Student: The site features an arginine on a target loop, beside a run of strands and a helix. The target is an SRPBCC domain-containing protein from Timonella senegalensis: MSRTDTATRIVPAEAPQAFAALTSKDALETWLPPTGMTGKIEDFDASVGGGYRMTLTLDDESLATGKTNATQDVVNVKYLEIVENEKIVQGGSFETEDPSFADGMTMTWTLEPTRRGTQVTVRADNVPDAIDQEDHITGLNSSLDNLARYLGE

The starting minibinder is: MSIKEKLYKKMKEVMEKLYGDVDMKMKAKDEDGLLNLYVKTKDNDKLQILVDYEEDDDDEYDVEIYMLINDGDKYIKKKLDGEIDEDDR

The predicted pose of the binder on its target:
């Protein structure tokens, strides 16, 4: 049985603005990294069949075992489905030699209008067991909090 | 009793009728007009509930409730609407 992790938040923007933040390189670099990390995107193409490569770096090196080599994760993301202002499906995989992370996962973002803004929901399917579920959901909620901040400013 | 505490209590009663004992927690960051609840059932299923409440002119609250239910390898979204009086239990 594959693992699914989910998080949802109402953000203070209409669906087109929230959708634009999911398909903009500069927006994704700003809000998507969980608090405590910095992200850089390369090879960006937000169309079906396109994607990007994100390097995530820990801001506080004291949390890593080594120096800068142990402080980065690299994720390859592919846009699998785009329904404008409503839904984005992505495939994601880590660039790593660790077989615990060899399988990719699927990320589904949905946007539903509410009277207060937009309900943004993220569902991660086929999440590797090596990723602690509570830590991952905390990270997803951190990204959603950053999205709300990005959109409300 | 604040409206947030009343809504929390009502949601806990509802979830306990549906699932039995639950571990329910309110998100630490406070947002006016929005209650964000994390629920863990006995079977270790994880749910999230967003309660959007808005006072109208006569001390009643219009509520919209969004539930995210993770049932095994599926998740289900539900939306409920209602009104709650400020003096309700």
């Amino acid at each position: 049985m594959s693992r699914t992790d989910t998080a949802t938040r109402i953000v203070p923007a209409e669906a087109p603005q929230a959708f634009a933040a999911l398909t903009s390189k500069d927006a994704l670099e700003t809000w998507l990294p969980p608090t405590g990390m910095t992200g850089k995107i390369e090879d960006f193409d937000a169309s079906v069949g396109g994607g990007y490569r994100m390097t995530l770096t820990l801001d506080d090196e004291s949390l890593a075992t080594g120096k800068t080599n142990a402080t980065q994760d690299v994720v390859n993301v592919k846009y699998l489905e785009i329904v404008e202002n409503e839904k984005i499906v992505q495939g994601g995989s880590f660039e790593t030699e660790d077989p615990s992370f060899a399988d990719g996962m699927t990320m589904t973002w949905t946007l539903e209008p509410t009277r207060r803004g937009t309900q943004v929901t993220v569902r991660a399917d086929n999440v590797p067991d090596a990723i602690d579920q509570e830590d991952h959901i905390t990270g997803l909620n951190s990204s959603l909090d950053n999205l709300a901040r990005y959109l409300g400013e | 009793m604040s409206i947030k505490e009343k809504l929390y209590k009502k949601m806990k009663e509802v979830m306990e009728k549906l699932y039995g004992d639950v571990d329910m927690k309110m998100k630490a960051k406070d947002e006016d007009g929005l209650l964000n609840l994390y629920v863990k059932t006995k079977d270790n299923d994880k749910l999230q509930i967003l309660v959007d409440y808005e006072e109208d002119d006569d001390d009643e609250y219009d509520v919209e409730i969004y539930m995210l239910i993770n049932d095994g390898d599926k998740y289900i979204k539900k939306k409920l609407d209602g009104e709650i009086d400020e003096d309700d239990r």

Tutor: That arginine is Arg115, which meets the binder's Asp52, Glu54, Asp62 and Glu64. All structures and effects here come from a prediction model, and real binding may differ.

Student: Does the binder gain or lose affinity with Tyr38 to Ile, Lys46 to Arg and Glu54 to Ile?

Tutor: It is predicted to gain, and this candidate becomes the running best. On the binder's third strand, Arg46 keeps lysine's hydrogen bond to target Gln133 and also lies against Gln133 and Ile137. Ile54 trades a salt bridge with Arg115 for nonpolar contact, while position 38 still only grazes Asn141. Elsewhere, binder Gln48 gains a hydrogen bond to Asn141, and binder Lys27 leaves the like-charged Arg9. No single edit can take the credit.

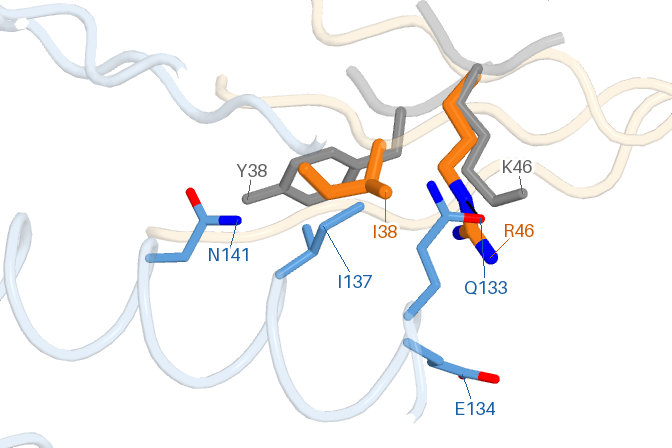
Lys46 to Arg and Tyr38 to Ile by target Gln133, Glu134, Ile137 and Asn141, with old side chains gray, new ones orange and target residues blue. Throughout, dashed lines are the polar contacts of just the one model drawn; only those that persist from model to model count as bonds in the text.

Student: Do Gln48 to Leu and Tyr75 to Ser weaken or strengthen the grip?

Tutor: They greatly weaken the predicted grip, leaving no reliable placement. Leucine cannot make glutamine's hydrogen bonds to the target's Thr8 backbone and Asn141. Serine offers little of the surface that tyrosine, on the fifth strand, lays over Thr6, Thr121 and Arg123.

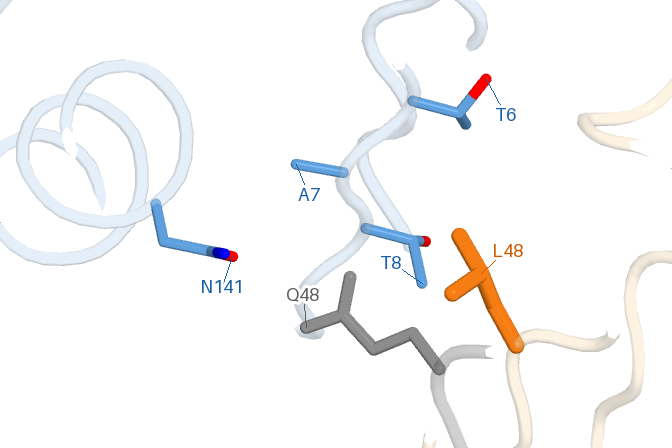
Gln48 to Leu by target Thr6, Ala7, Thr8 and Asn141.

Student: What do Leu50 to Ala, Tyr53 to Arg and Val63 to Thr do to engagement?

Tutor: Expect much weaker engagement, with the binder's position uncertain. Leu50 covers target Thr8, Arg9 and Ile10, which alanine is probably too short to do. Tyr53 has a backbone hydrogen bond to Arg116, and arginine there might be repelled. Val63 only brushes Arg115.

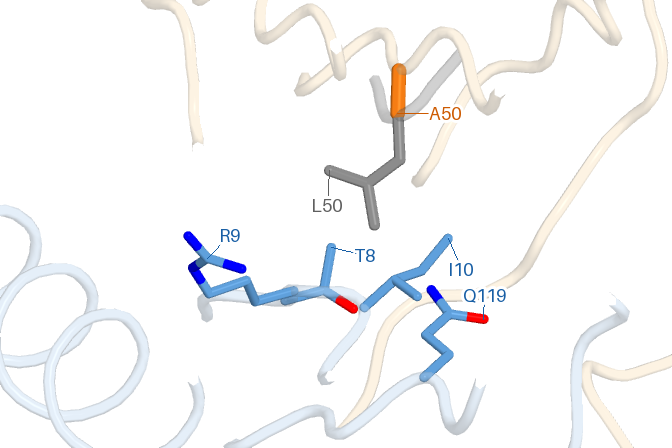
Leu50 to Ala, overlaid on the earlier pose, by target Thr8, Arg9, Ile10 and Gln119.

Student: Is affinity gained or lost with Ile38 to Arg and Tyr75 to Gln?

Tutor: The prediction is a loss. Arg38 only skims target Thr138 and Asn141. Gln75 keeps Thr6 and Arg123 but loses Thr121, and binder Lys27 returns near Arg9. These contacts do not settle the cause.

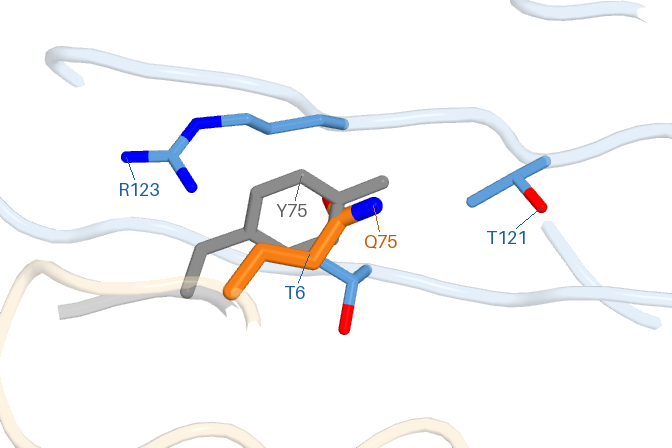
Tyr75 to Gln by target Thr6, Thr121 and Arg123.

Student: How does the grip respond to Leu50 to Lys and Leu68 to Thr?

Tutor: It is modelled as far weaker, without a dependable pose. Lysine would put positive charge near target Arg9. Threonine is smaller and more polar than Leu68, which rests on Thr6, Ala7, Thr8 and Thr121 from the fourth strand. Either could disrupt the nonpolar contact between the sheets.

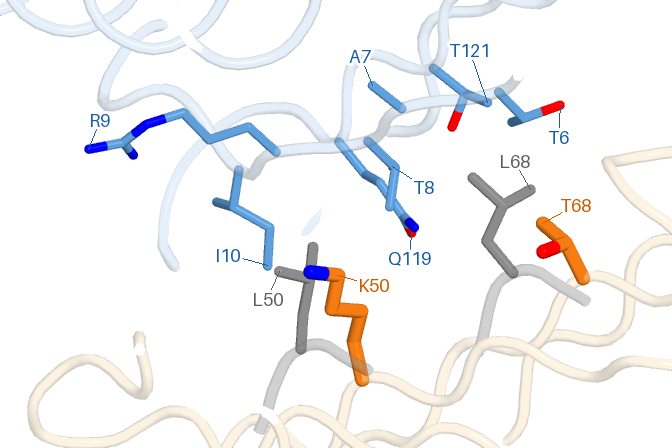
Leu50 to Lys and Leu68 to Thr by target Thr6 through Ile10, Gln119 and Thr121.

Student: Predict engagement with Glu31 to Leu and Leu68 to Met.

Tutor: Probably little change, so the running best stays. Loop residue 31 exchanges its salt bridge with target Arg9 for contact with Pro12, and binder Asp30 takes over the bridge, perhaps compensating. Methionine, also nonpolar, keeps Thr6, Ala7 and Thr8 but loses Thr121.

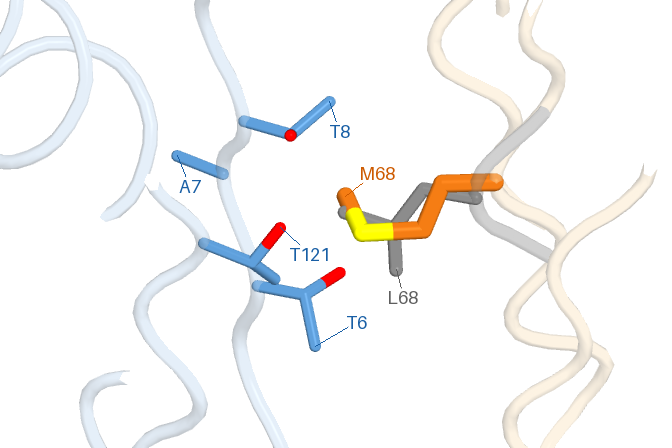
Leu68 to Met by target Thr6, Ala7, Thr8 and Thr121.

Student: Where does affinity go with Glu31 to Lys, Arg46 to Leu and Gln48 to Met?

Tutor: Sharply down in the prediction, which finds no trustworthy complex. Lys31 reverses the charge facing target Arg9. The other edits remove side chains that hydrogen-bond to Gln133, Asn141 and the Thr8 backbone.

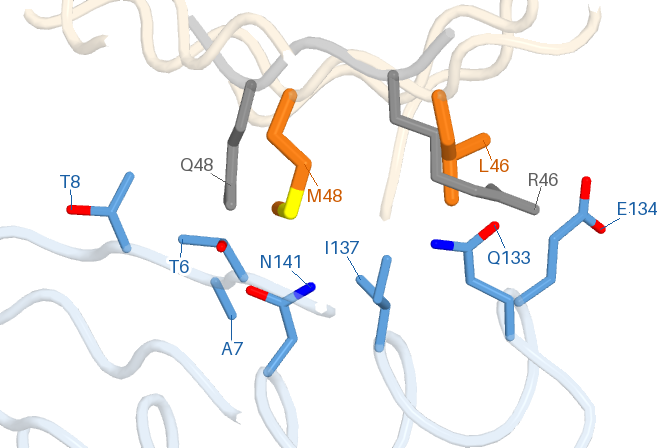
Gln48 to Met and Arg46 to Leu by target Thr6 through Thr8, Gln133, Glu134, Ile137 and Asn141.

Student: Do Asp52 to Ala and Glu64 to Lys tighten or loosen the grip?

Tutor: The computed grip loosens greatly, and the pose becomes doubtful. Asp52 forms salt bridges with target Arg115 and Arg116, and Glu64 with Arg115. Removing one negative charge and reversing the other plausibly spoils the match to this positive loop.

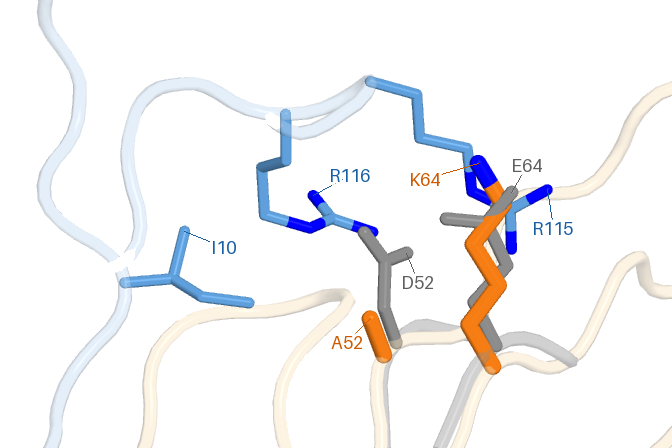
Asp52 to Ala and Glu64 to Lys, overlaid on the earlier pose, by target Ile10, Arg115 and Arg116.

Student: What follows for engagement from Gln48 to Tyr, Ile54 to Val and Leu68 to Met?

Tutor: Probably much weaker engagement, with no settled arrangement. Valine has less reach toward target Arg115. Met68 appeared in a neutral candidate, so suspicion leans toward Tyr48, a bulky ring replacing the amide that bonds to Thr8 and Asn141.

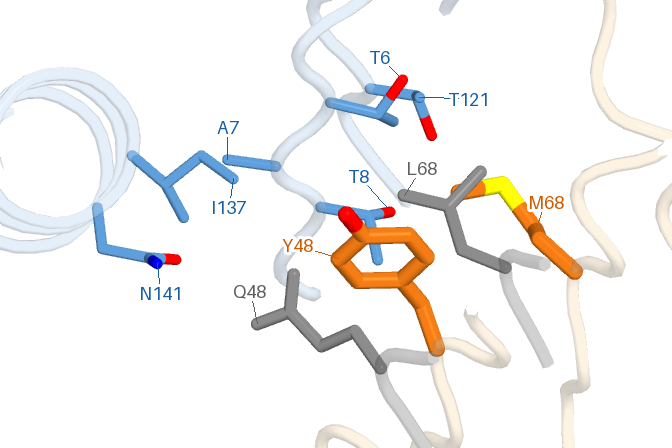
Leu68 to Met and Gln48 to Tyr by target Thr6 through Thr8, Thr121, Ile137 and Asn141.

Student: Does affinity rise or fall with Ala28 to Lys, Ile54 to Leu and Val63 to Tyr?

Tutor: It is expected to fall steeply, and docking becomes unreliable. Ala28 has no lasting target contact, Ile54 leans on Arg115, and Val63 hardly reaches it. The contacts do not explain so large an effect.

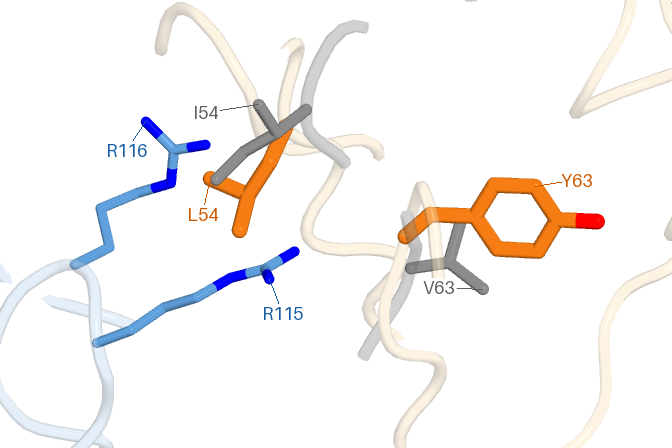
Ile54 to Leu and Val63 to Tyr, overlaid on the earlier pose, by target Arg115 and Arg116.

Student: Is the grip stronger or weaker with Gln48 to Tyr and Asp62 to Glu?

Tutor: Far weaker in the model, with no convincing placement. Asp62 has a backbone hydrogen bond and a salt bridge to target Arg115, and glutamate keeps the charge but lengthens the reach. Losing the Gln48 amide again seems the likelier cause, though it is not isolated.

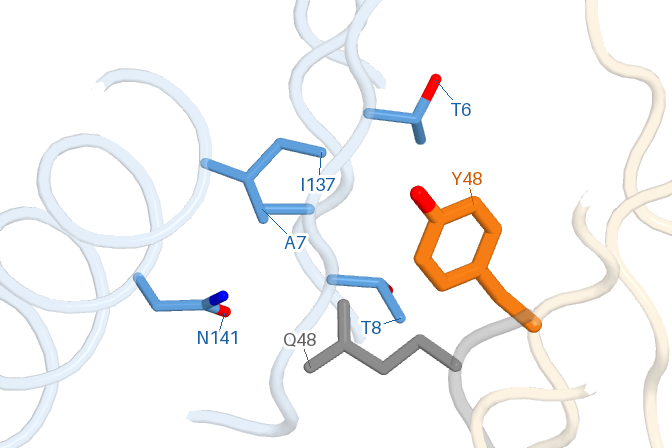
Gln48 to Tyr by target Thr6 through Thr8, Ile137 and Asn141.

Student: How does engagement fare with Gly33 to Asp, Leu68 to Asp and Asp73 to Asn?

Tutor: It probably drops a long way, leaving the pose unresolved. Asp68 would put a charge into leucine's uncharged patch around target Thr6 and Thr8. Gly33 makes a backbone hydrogen bond to Arg116, and a side chain might strain that binder loop. Asp73 only grazes Met1 and Ser2.

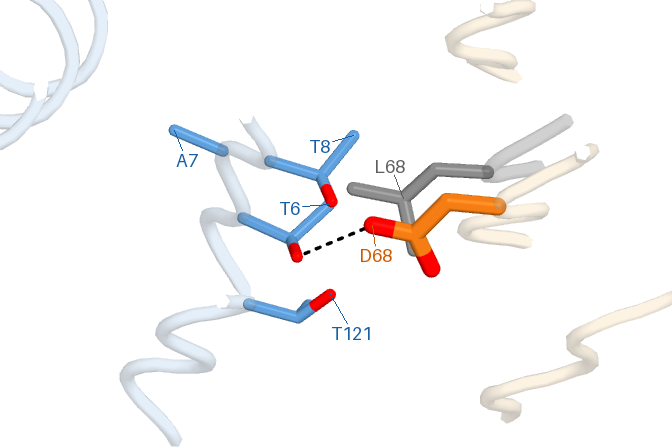
Leu68 to Asp by target Thr6, Ala7, Thr8 and Thr121.

Student: Do Gln48 to Lys, Leu50 to Thr and Glu64 to Asp gain or lose affinity?

Tutor: A large loss is predicted, with no credible binding position. Lysine cannot accept hydrogen bonds as glutamine can, threonine offers target Ile10 less nonpolar surface, and aspartate may fall short of Arg115.

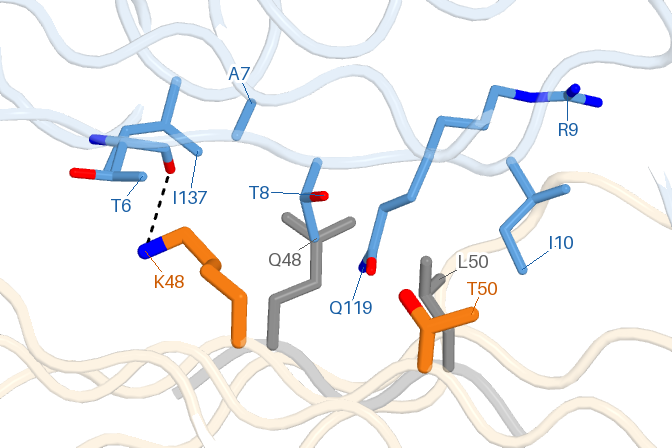
Gln48 to Lys and Leu50 to Thr by target Thr6 through Ile10, Gln119 and Ile137.

Student: What happens to the grip with Leu50 to His and Asp52 to Glu?

Tutor: It is expected to weaken greatly, and the model cannot place the binder with assurance. Histidine brings a polar ring to leucine's spot on target Thr8, Arg9 and Ile10. Glutamate keeps the charge, but its length may disturb the fit with Arg115 and Arg116.

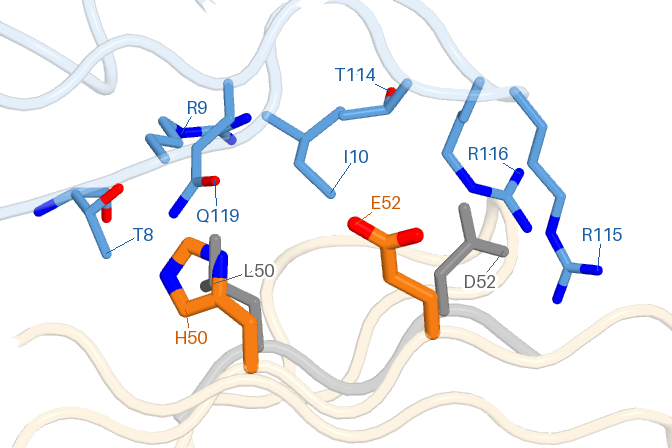
Leu50 to His and Asp52 to Glu, overlaid on the earlier pose, by target Thr8 through Ile10, Thr114 through Arg116 and Gln119.

Student: Predict engagement with Asp32 to Glu and Tyr75 to Val.

Tutor: Probably much stronger engagement, making this the running best. Where Asp32 only brushed target Arg116, Glu32 makes a backbone hydrogen bond to it. Val75 keeps Thr6 and Arg123 and loses Thr121, just as glutamine did, so that lost contact alone is unlikely to explain the earlier decline. Valine's preference for strands may help, but the two edits cannot be separated.

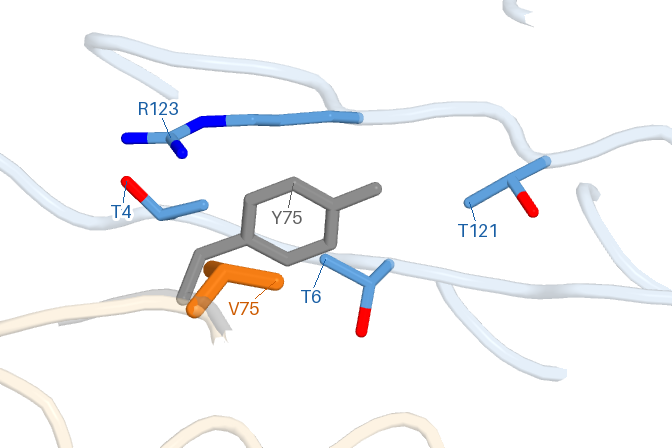
Tyr75 to Val by target Thr4, Thr6, Thr121 and Arg123.

Student: Which design is best overall?

Tutor: That one, with a confidently modelled interface and predicted binding far above the start. It carries Asp32 to Glu, Tyr38 to Ile, Lys46 to Arg, Glu54 to Ile and Tyr75 to Val: MSIKEKLYKKMKEVMEKLYGDVDMKMKAKDEEGLLNLIVKTKDNDRLQILVDYIEDDDDEYDVEIYMLINDGDKVIKKKLDGEIDEDDR

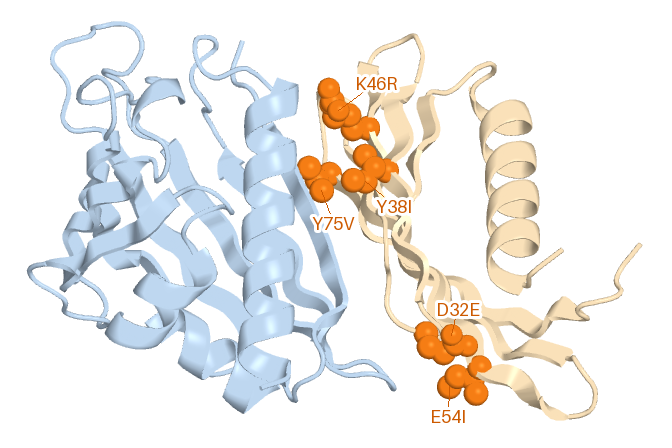
The final complex, with the target pale blue, the binder pale orange and side chains that differ from the start as orange spheres.

Student: What does this target want from a binder?

Tutor: The predictions favor nonpolar side chains against its strands: binder Leu50 over Thr8 to Ile10, leucine or perhaps methionine at 68, and Val75 by Thr6 and Arg123. They favor Gln48 bonding to Thr8 and Asn141, and Arg46 against the helix, where it finally pairs with Glu134. The target's Arg115 and Arg116 suit the acidic Asp52, Asp62 and Glu64, with Ile54 alongside and backbone hydrogen bonds from binder positions 32, 33 and 53.

Although edits always came in combination, the predictions argue against replacing Gln48, putting small, polar or charged residues at 50 or 68, and removing or reversing the negative charges facing that arginine loop.